A methionine on the last helix of a class V aminotransferase from Litoreibacter sits at the centre of the site this nanobody is modelled against. Small hydrophobic residues from a neighbouring helix lie beside it, while two arginines, a loop near the N-terminus and the C-terminal tail complete the surface.

The target, which may be one domain of the full protein: MITPTKMTADISICAQPSARDVGLIHTLGFKSILCNRPDGEAIDQSLYEEMRQAAAYSGLKAAYLPIGQDGPTEADVEKLAELVRTLPRPILAYCETGDRCERLINAMMASEV

The starting nanobody: QVQLVESGGGLVQAGGSLRLSCAASRYISRYSAMAWFRRAPGKEREFVAAIEQSGGSTYYADSVKGRFTISRDHAKNTVSLQMNSLRPEDTAVYYCAIWFLFVPPPSAESAEYWGQGTRVTVSA

Folding the sequences together gives this model.
Amino acid sequence: MITPTKMTADISICAQPSARDVGLIHTLGFKSILCNRPDGEAIDQSLYEEMRQAAAYSGLKAAYLPIGQDGPTEADVEKLAELVRTLPRPILAYCETGDRCERLINAMMASEV
Amino acid sequence: QVQLVESGGGLVQAGGSLRLSCAASRYISRYSAMAWFRRAPGKEREFVAAIEQSGGSTYYADSVKGRFTISRDHAKNTVSLQMNSLRPEDTAVYYCAIWFLFVPPPSAESAEYWGQGTRVTVSA
């Protein structure tokens, strides 16, 4: 089950979906997925390439911006901002639980000139 | 939650000028933009002008280019719209809006928050 939480008009977050969930993500109206979960955190984790292939099959764009447990960094925030300008919207970001996605997006939203 | 408060509307004769202001209730991130839309009676909301928070890039509807200027007051979280050479066709309620993650061209559907509007009436 996918339970997106809306962060902005353009970005929602969730806990990691399976590759089988990608059709539902498309049906929910998302145009892109953004993987914030580094490959290899859990043995049974769907890897980014697996998610990317499922996204391509369903007509979604996919991007990989892994955020470690100690992140996000300022560089991560800048990369997110670049991706958000180019990825088709709305975007669904995920990590293990969504918490790192939330921290990343909140850091972007708090950035000053 | 951001509140947007417009001011500066009023009645002006054709050829005159007005300056609108919109104040945001709190800080807006560097990735955001603020914009003006307007709605004439019986018409849909239309884009007027936008300015990005960082870098100051500006965007204008063709109908207002050369007559209207959008600017930011960096110290106050405020954008202004200087409207010169006003025409009766500019009569509308002018709304301020904010995008947290702006990509031009602005779409009304992707705005995060809207102000209540300020009325501008341009008499012949």
């Amino acid at each position: 089950m996918i339970t997106p939480t809306k962060m902005t008009a353009d970005i929602s977050i969730c806990a990691q979906p399976s590759a089988r969930d990608v059709g539902l993500i498309h049906t929910l109206g998302f145009k892109s997925i953004l993987c914030n979960r580094p490959d290899g955190e859990a043995i049974d984790q769907s890897l980014y390439e697996e998610m990317r292939q499922a996204a391509a099959y369903s007509g979604l764009k996919a991007a990989y911006l892994p955020i470690g447990q100690d992140g996000p960094t300022e560089a991560d925030v800048e990369k997110l901002a670049e991706l958000v300008r180019t990825l088709p919207r709305p975007i669904l970001a995920y990590c293990e639980t969504g918490d790192r996605c939330e921290r990343l997006i909140n850091a972007m939203m708090a950035s000053e000139v | 939650q951001v509140q947007l408060v417009e001011s500066g509307g009023g009645l002006v004769q054709a050829g005159g000028s007005l300056r609108l202001s919109c104040a945001a209730s709190r800080y807006i991130s560097r990735y955001s933009a603020m914009a003006w839309f307007r709605r004439a009676p019986g018409k849909e909301r239309e884009f007027v002008a936008a300015i990005e928070q960082s870098g100051g890039s500006t965007y204008y509807a063709d109908s207002v280019k050369g007559r209207f200027t959008i600017s930011r007051d960096h110290a106050k979280n405020t954008v202004s719209l200087q409207m010169n050479s006003l025409r009766p066709e500019d009569t509308a309620v002018y709304y301020c809006a904010i995008w947290f993650l702006f990509v031009p061209p602005p779409s009304a559907e992707s705005a995060e928050y809207w102000g209540q509007g300020t009325r501008v009436t341009v008499s012949a």

Every structure and outcome here is computed, and none has been confirmed by experiment. Numbering runs sequentially along each chain, without an antibody scheme, and all substitutions are in the binder.

At the start, the binder's CDR1 lies along the target's tail, S111 to V113, and its Y31 reaches that methionine, M108. In CDR2, E52 forms a salt bridge with target R85. CDR3 sets L101 among target T8, I11, V84, M108 and M109.

Can you tell whether Y27H/Y31F/Q53L improves or worsens predicted binding? It worsens it greatly. Binder Y27 had hydrogen-bonded to the backbone of target S111 and V113, Y31 had rested against A81, M108 and S111, and Q53 had met V113. The variant shrinks one ring, removes a hydroxyl from another and trades an amide for a hydrocarbon. It has no reliable placement on the target, and the blame cannot be divided.

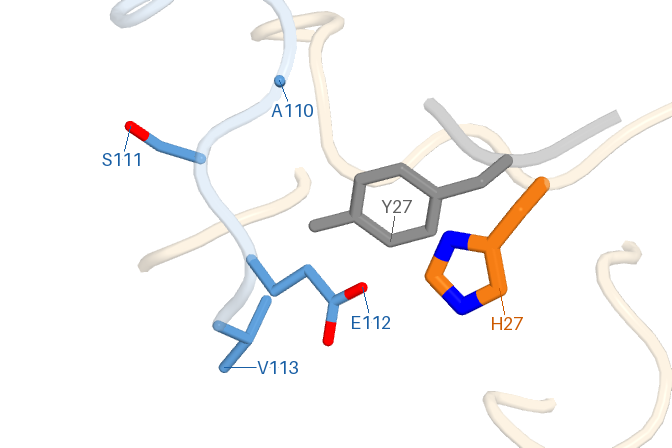
Y27H overlaid on the earlier pose, with the old side chain gray, the new one orange and target A110, S111, E112 and V113 blue. Throughout, dashed lines are the polar contacts of just the one model drawn; some don't hold up in repeat predictions, and the text doesn't count them.

In the model, does F102L tighten or loosen the complex? It loosens it sharply. In CDR3, F102 had made a backbone hydrogen bond to target R85, and with leucine the binder no longer docks convincingly. Leucine offers the same backbone groups, so that contact alone does not explain the loss.

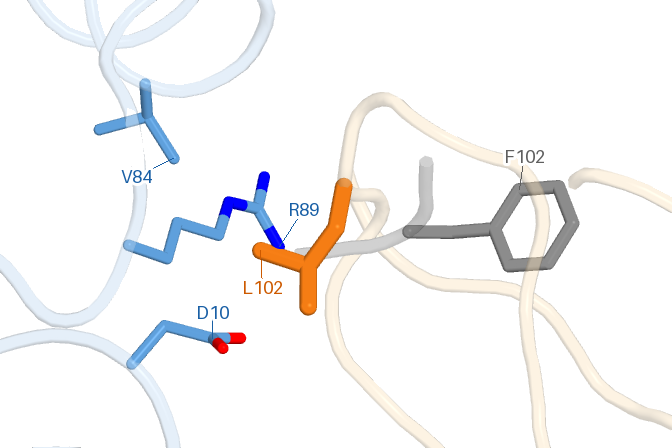
F102L on the earlier pose, near target D10, V84 and R89.

Is Y31L/F102W/E112N a predicted improvement over the running best, still the starting design? No, it's a long step backward. The variant removes the ring lying against target A81 and M108, enlarges the residue bonded to R85, and neutralizes binder E112, which sat against target T8 and A9. Removing a negative charge near target D10 sounds helpful, but the combination yields no dependable pose.

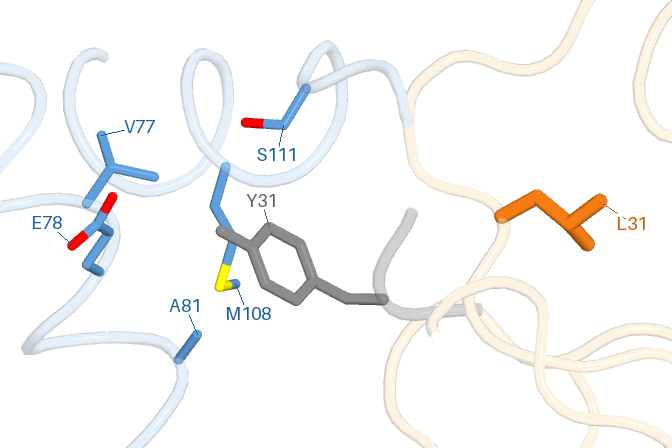
Y31L on the earlier pose, with target V77, A81, M108 and S111.

Does V103P improve or worsen predicted binding? It improves it, and becomes the running best. The CDR3 valine touched target R85 and R89, whereas proline keeps only R89. Elsewhere, binder S29 gains a hydrogen bond to the backbone of target M108, F100 now leans on M108, and L101 trades T8 and I11 for A81. Binder E112 also escapes the like charge of target D10. Proline restricts the backbone, so it may hold the loop in a shape that suits the helices.

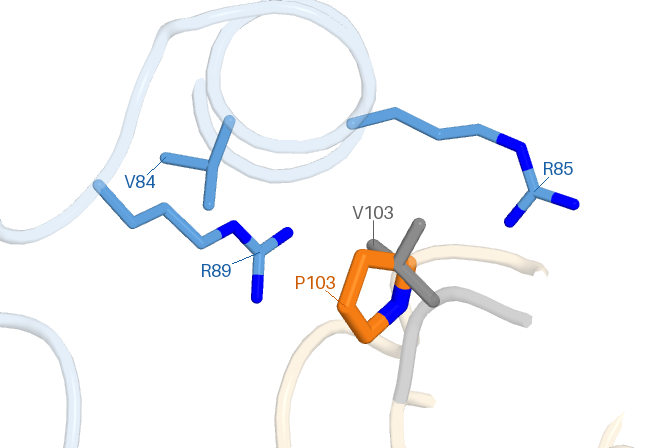
V103P beside target V84, R85 and R89.

Does S32A/L101P/F102L tighten or loosen the modelled complex? It loosens it severely, leaving no trustworthy pose. Binder S32 had no consistent contact and F102 only grazed the two arginines, but L101 lay against target L80, A81, V84 and M108. That makes position 101 a natural suspect, though this variant cannot isolate it.

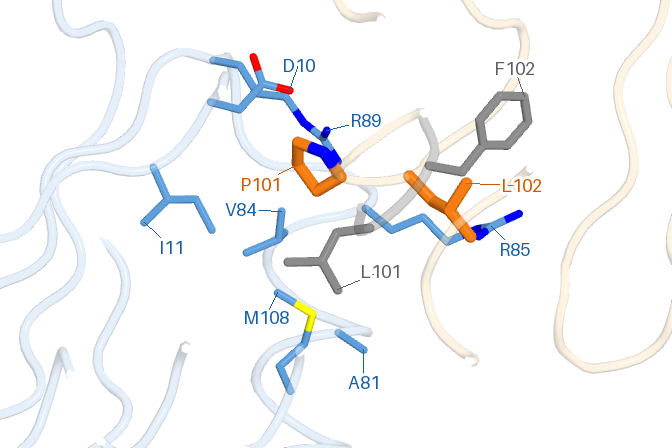
L101P and F102L on the earlier pose, with target A81, V84, R85, R89 and M108.

Is F102L a predicted improvement now that the running best carries V103P? No, it's a step backward. Phenylalanine brushed target R85 and R89, leucine brushes only R89, and neighbouring binder P103 loses its contact with R89. The ring may support the loop's shape more than it grips the target.

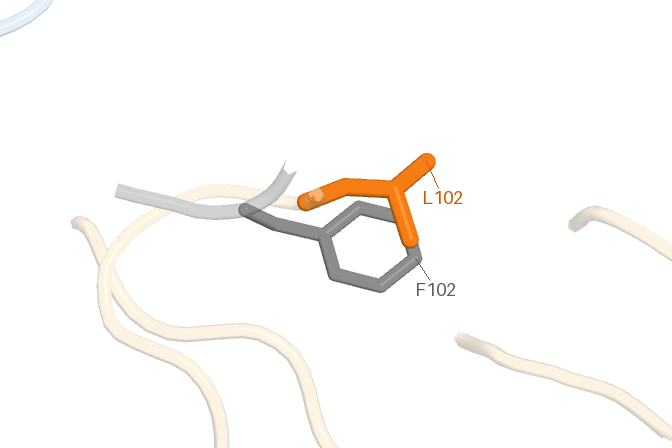
F102L, with no target residue near enough to draw.

Can you tell whether L101P alone improves or worsens predicted binding? It worsens it by a wide margin. Leucine covered the hydrophobic patch around target V84 and M108 while its backbone bonded to R89. With proline, no clear docking emerges, perhaps because this version of the loop cannot bring a shorter, stiffer residue onto the patch.

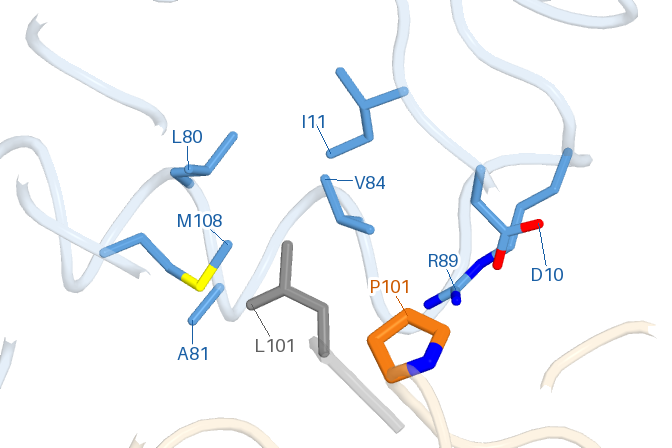
L101P on the earlier pose, facing target L80, A81, V84, R89 and M108.

In the model, does Y31I tighten or loosen the complex? It loosens it dramatically. The CDR1 tyrosine spanned target V77, A81, M108 and S111, linking both helices to the tail, and the isoleucine variant cannot be placed with confidence. Hydrophobicity alone seems insufficient where a long, flat side chain with a polar tip used to lie.

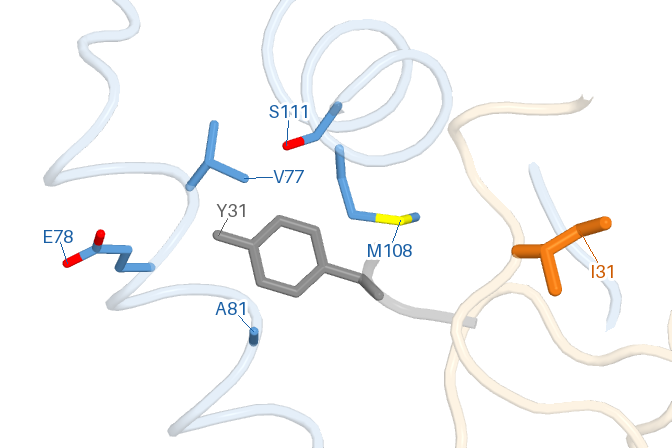
Y31I on the earlier pose, among target V77, E78, A81, M108 and S111.

Is E112N expected to bind better than the running best? No, it's a large step backward. The CDR3 glutamate lay against target T8 and A9 and hydrogen-bonded to the backbone of A9. Asparagine is shorter and uncharged, and may struggle to hold that edge in this loop, but the pose is too uncertain to say.

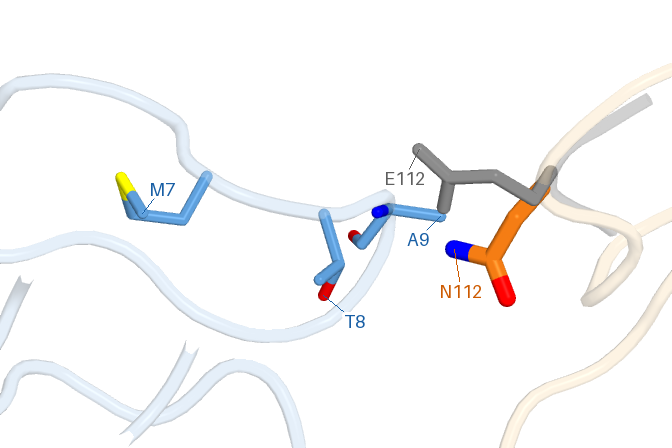
Binder E112N next to target M7, T8 and A9.

Does Y31F/F100Q/L101I improve or worsen computed binding? It worsens it greatly. All three original residues touched target M108. The variant drops a hydroxyl, replaces an aromatic ring with a polar amide and moves a branch point, all around one methionine. No credible complex results, and no single substitution can be held responsible.

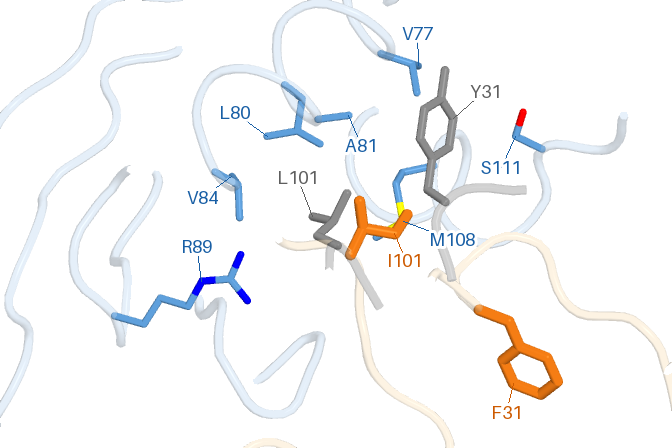
L101I and Y31F on the earlier pose, with target V77, A81, V84 and M108.

Does R30K/Y59A/S110G tighten or loosen the modelled complex? It loosens it. In CDR1, lysine preserves the arginine's backbone hydrogen bond with target S111 and its contacts along the tail. However, Y59A in CDR2 removes a hydrogen bond to target R85, and S110G in CDR3 removes one to D10, leaving only a glancing touch on A9. Those lost polar contacts are the likelier cause, although neither is tested separately.

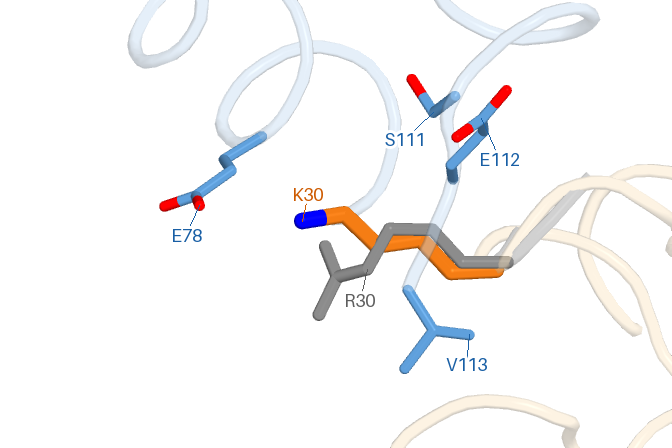
R30K with target E78, S111, E112 and V113.

Is L101I a predicted improvement over the running best? No, it's a major setback, with no settled pose. Isoleucine matches leucine in size and is similarly hydrophobic, but it branches next to the backbone. That shape may fit poorly against target L80, A81, V84 and M108, or disturb the backbone bond to R89.

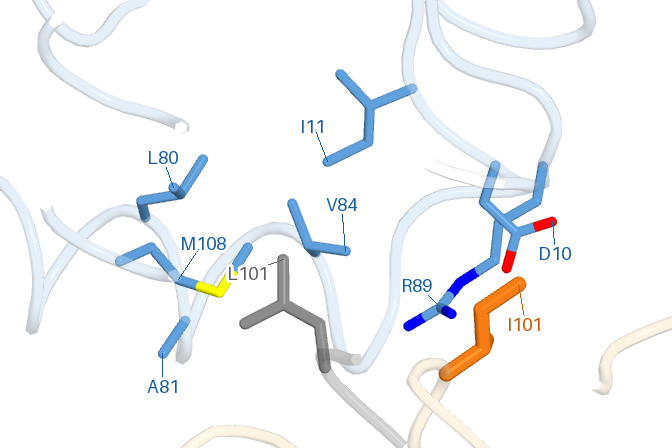
L101I on the earlier pose, against target L80, A81, V84, R89 and M108.

Can you tell whether L101Y/S110F/A111Y improves or worsens predicted binding? It makes it far worse. Three large rings enter CDR3, replacing the leucine on the hydrophobic patch, the serine bonded to target D10 and an alanine that skimmed target A9. Crowding and the loss of the serine hydroxyl are plausible reasons, but there is no reliable structure to check them against.

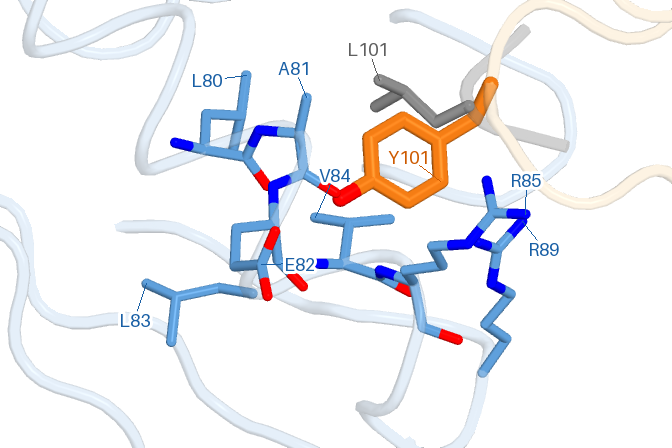
L101Y on the earlier pose, near target L80, A81, V84, R85 and R89.

In the model, does W99I/L101P/E112N tighten or loosen the complex? It tightens it substantially, and these substitutions join V103P in the running best. Binder P101 keeps target V84, M108 and the backbone bond to R89, while exchanging L80 and A81 for T8 and I11. Binder F100 also picks up T8. N112 retains the hydrogen bond to the backbone of target A9, though it loses the glutamate's packing.

L101P and E112N each fared very badly alone, and position 99 makes no lasting target contact as either tryptophan or isoleucine. One reading is that removing the bulky tryptophan lets CDR3 settle into a shape that accommodates the other two. But W99I is never tried alone, nor the other two as a pair, so the credit belongs to the combination.

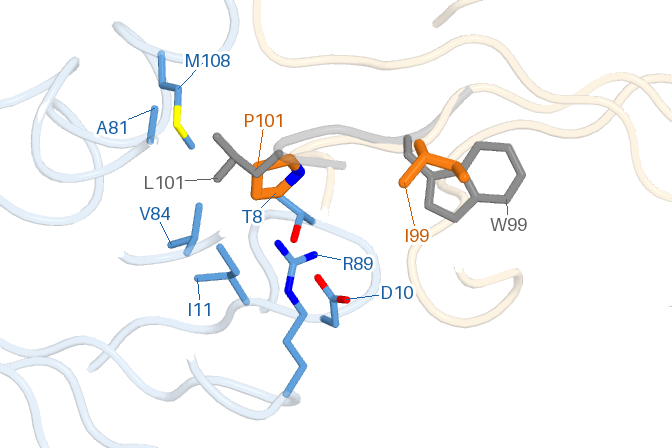
L101P and W99I with target T8, I11, V84, R89 and M108.

Is F102L a predicted improvement in this remodelled loop? No, it's a big step backward. Phenylalanine made only light contact with target R85 and R89, and leucine actually gains a backbone hydrogen bond to R89. The contacts do not account for the drop, which again suggests a structural role for the ring.

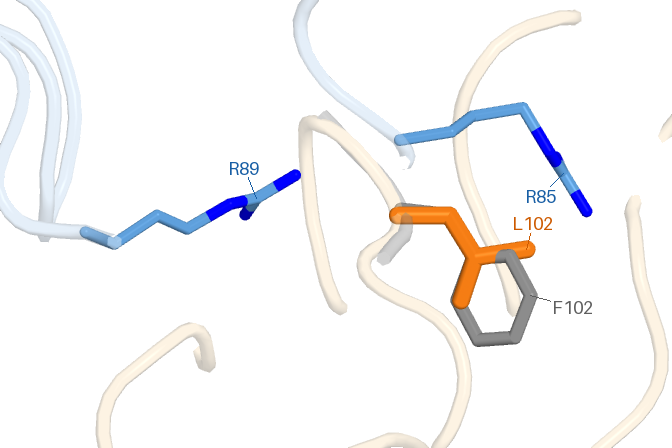
F102L beside target R85 and R89.

Does Q53W/P105G/S110G improve or worsen predicted binding? It worsens it heavily, and the binder's placement becomes uncertain. Binder Q53 only just reached target V113 and P105 had no persistent contact, but S110 hydrogen-bonded to both D10 and R89. Losing that hydroxyl, or making CDR3 more flexible with two glycines, could be responsible, as could the new tryptophan's bulk.

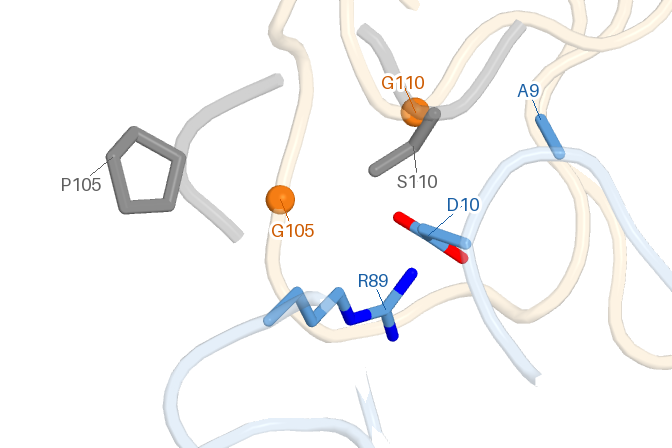
S110G and P105G on the earlier pose, with target A9, D10 and R89.

The best design overall carries W99I/L101P/V103P/E112N. It is predicted to bind far better than the start, with a confidently modelled interface.

Its sequence: QVQLVESGGGLVQAGGSLRLSCAASRYISRYSAMAWFRRAPGKEREFVAAIEQSGGSTYYADSVKGRFTISRDHAKNTVSLQMNSLRPEDTAVYYCAIIFPFPPPPSAESANYWGQGTRVTVSA

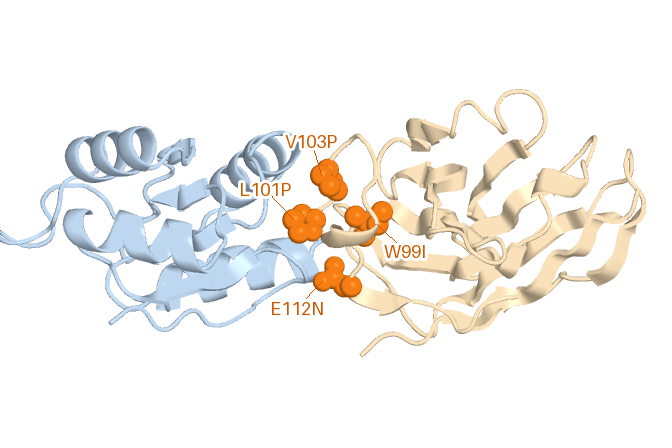
The whole final complex, with the target pale blue, the binder pale orange and the side chains that differ from the start as orange spheres.

The predictions favor a binder that covers the target's hydrophobic patch around M108 and V84 with closely fitting shapes: tyrosine at 31, phenylalanine at 100 and a compact nonpolar residue at 101. Leucine serves at 101 in the original loop, while proline succeeds only alongside I99 and N112. Proline at 103 helps by itself, and phenylalanine at 102 beats leucine in every background tried, despite making little contact.

Around that core, the favored design lays binder Y27, S29 and R30 along the backbone of the target's C-terminal end. It pairs E52 with target R85, S110 with D10 and R89, and N112 with the backbone of A9, though most of these contacts are never tested individually. The predictions argue against isoleucine at 31 or 101, and against combinations that strip polar contacts from the rim or load CDR3 with large rings or glycines. They also suggest judging CDR3 as a unit, since substitutions that are harmful alone can belong to the best combination.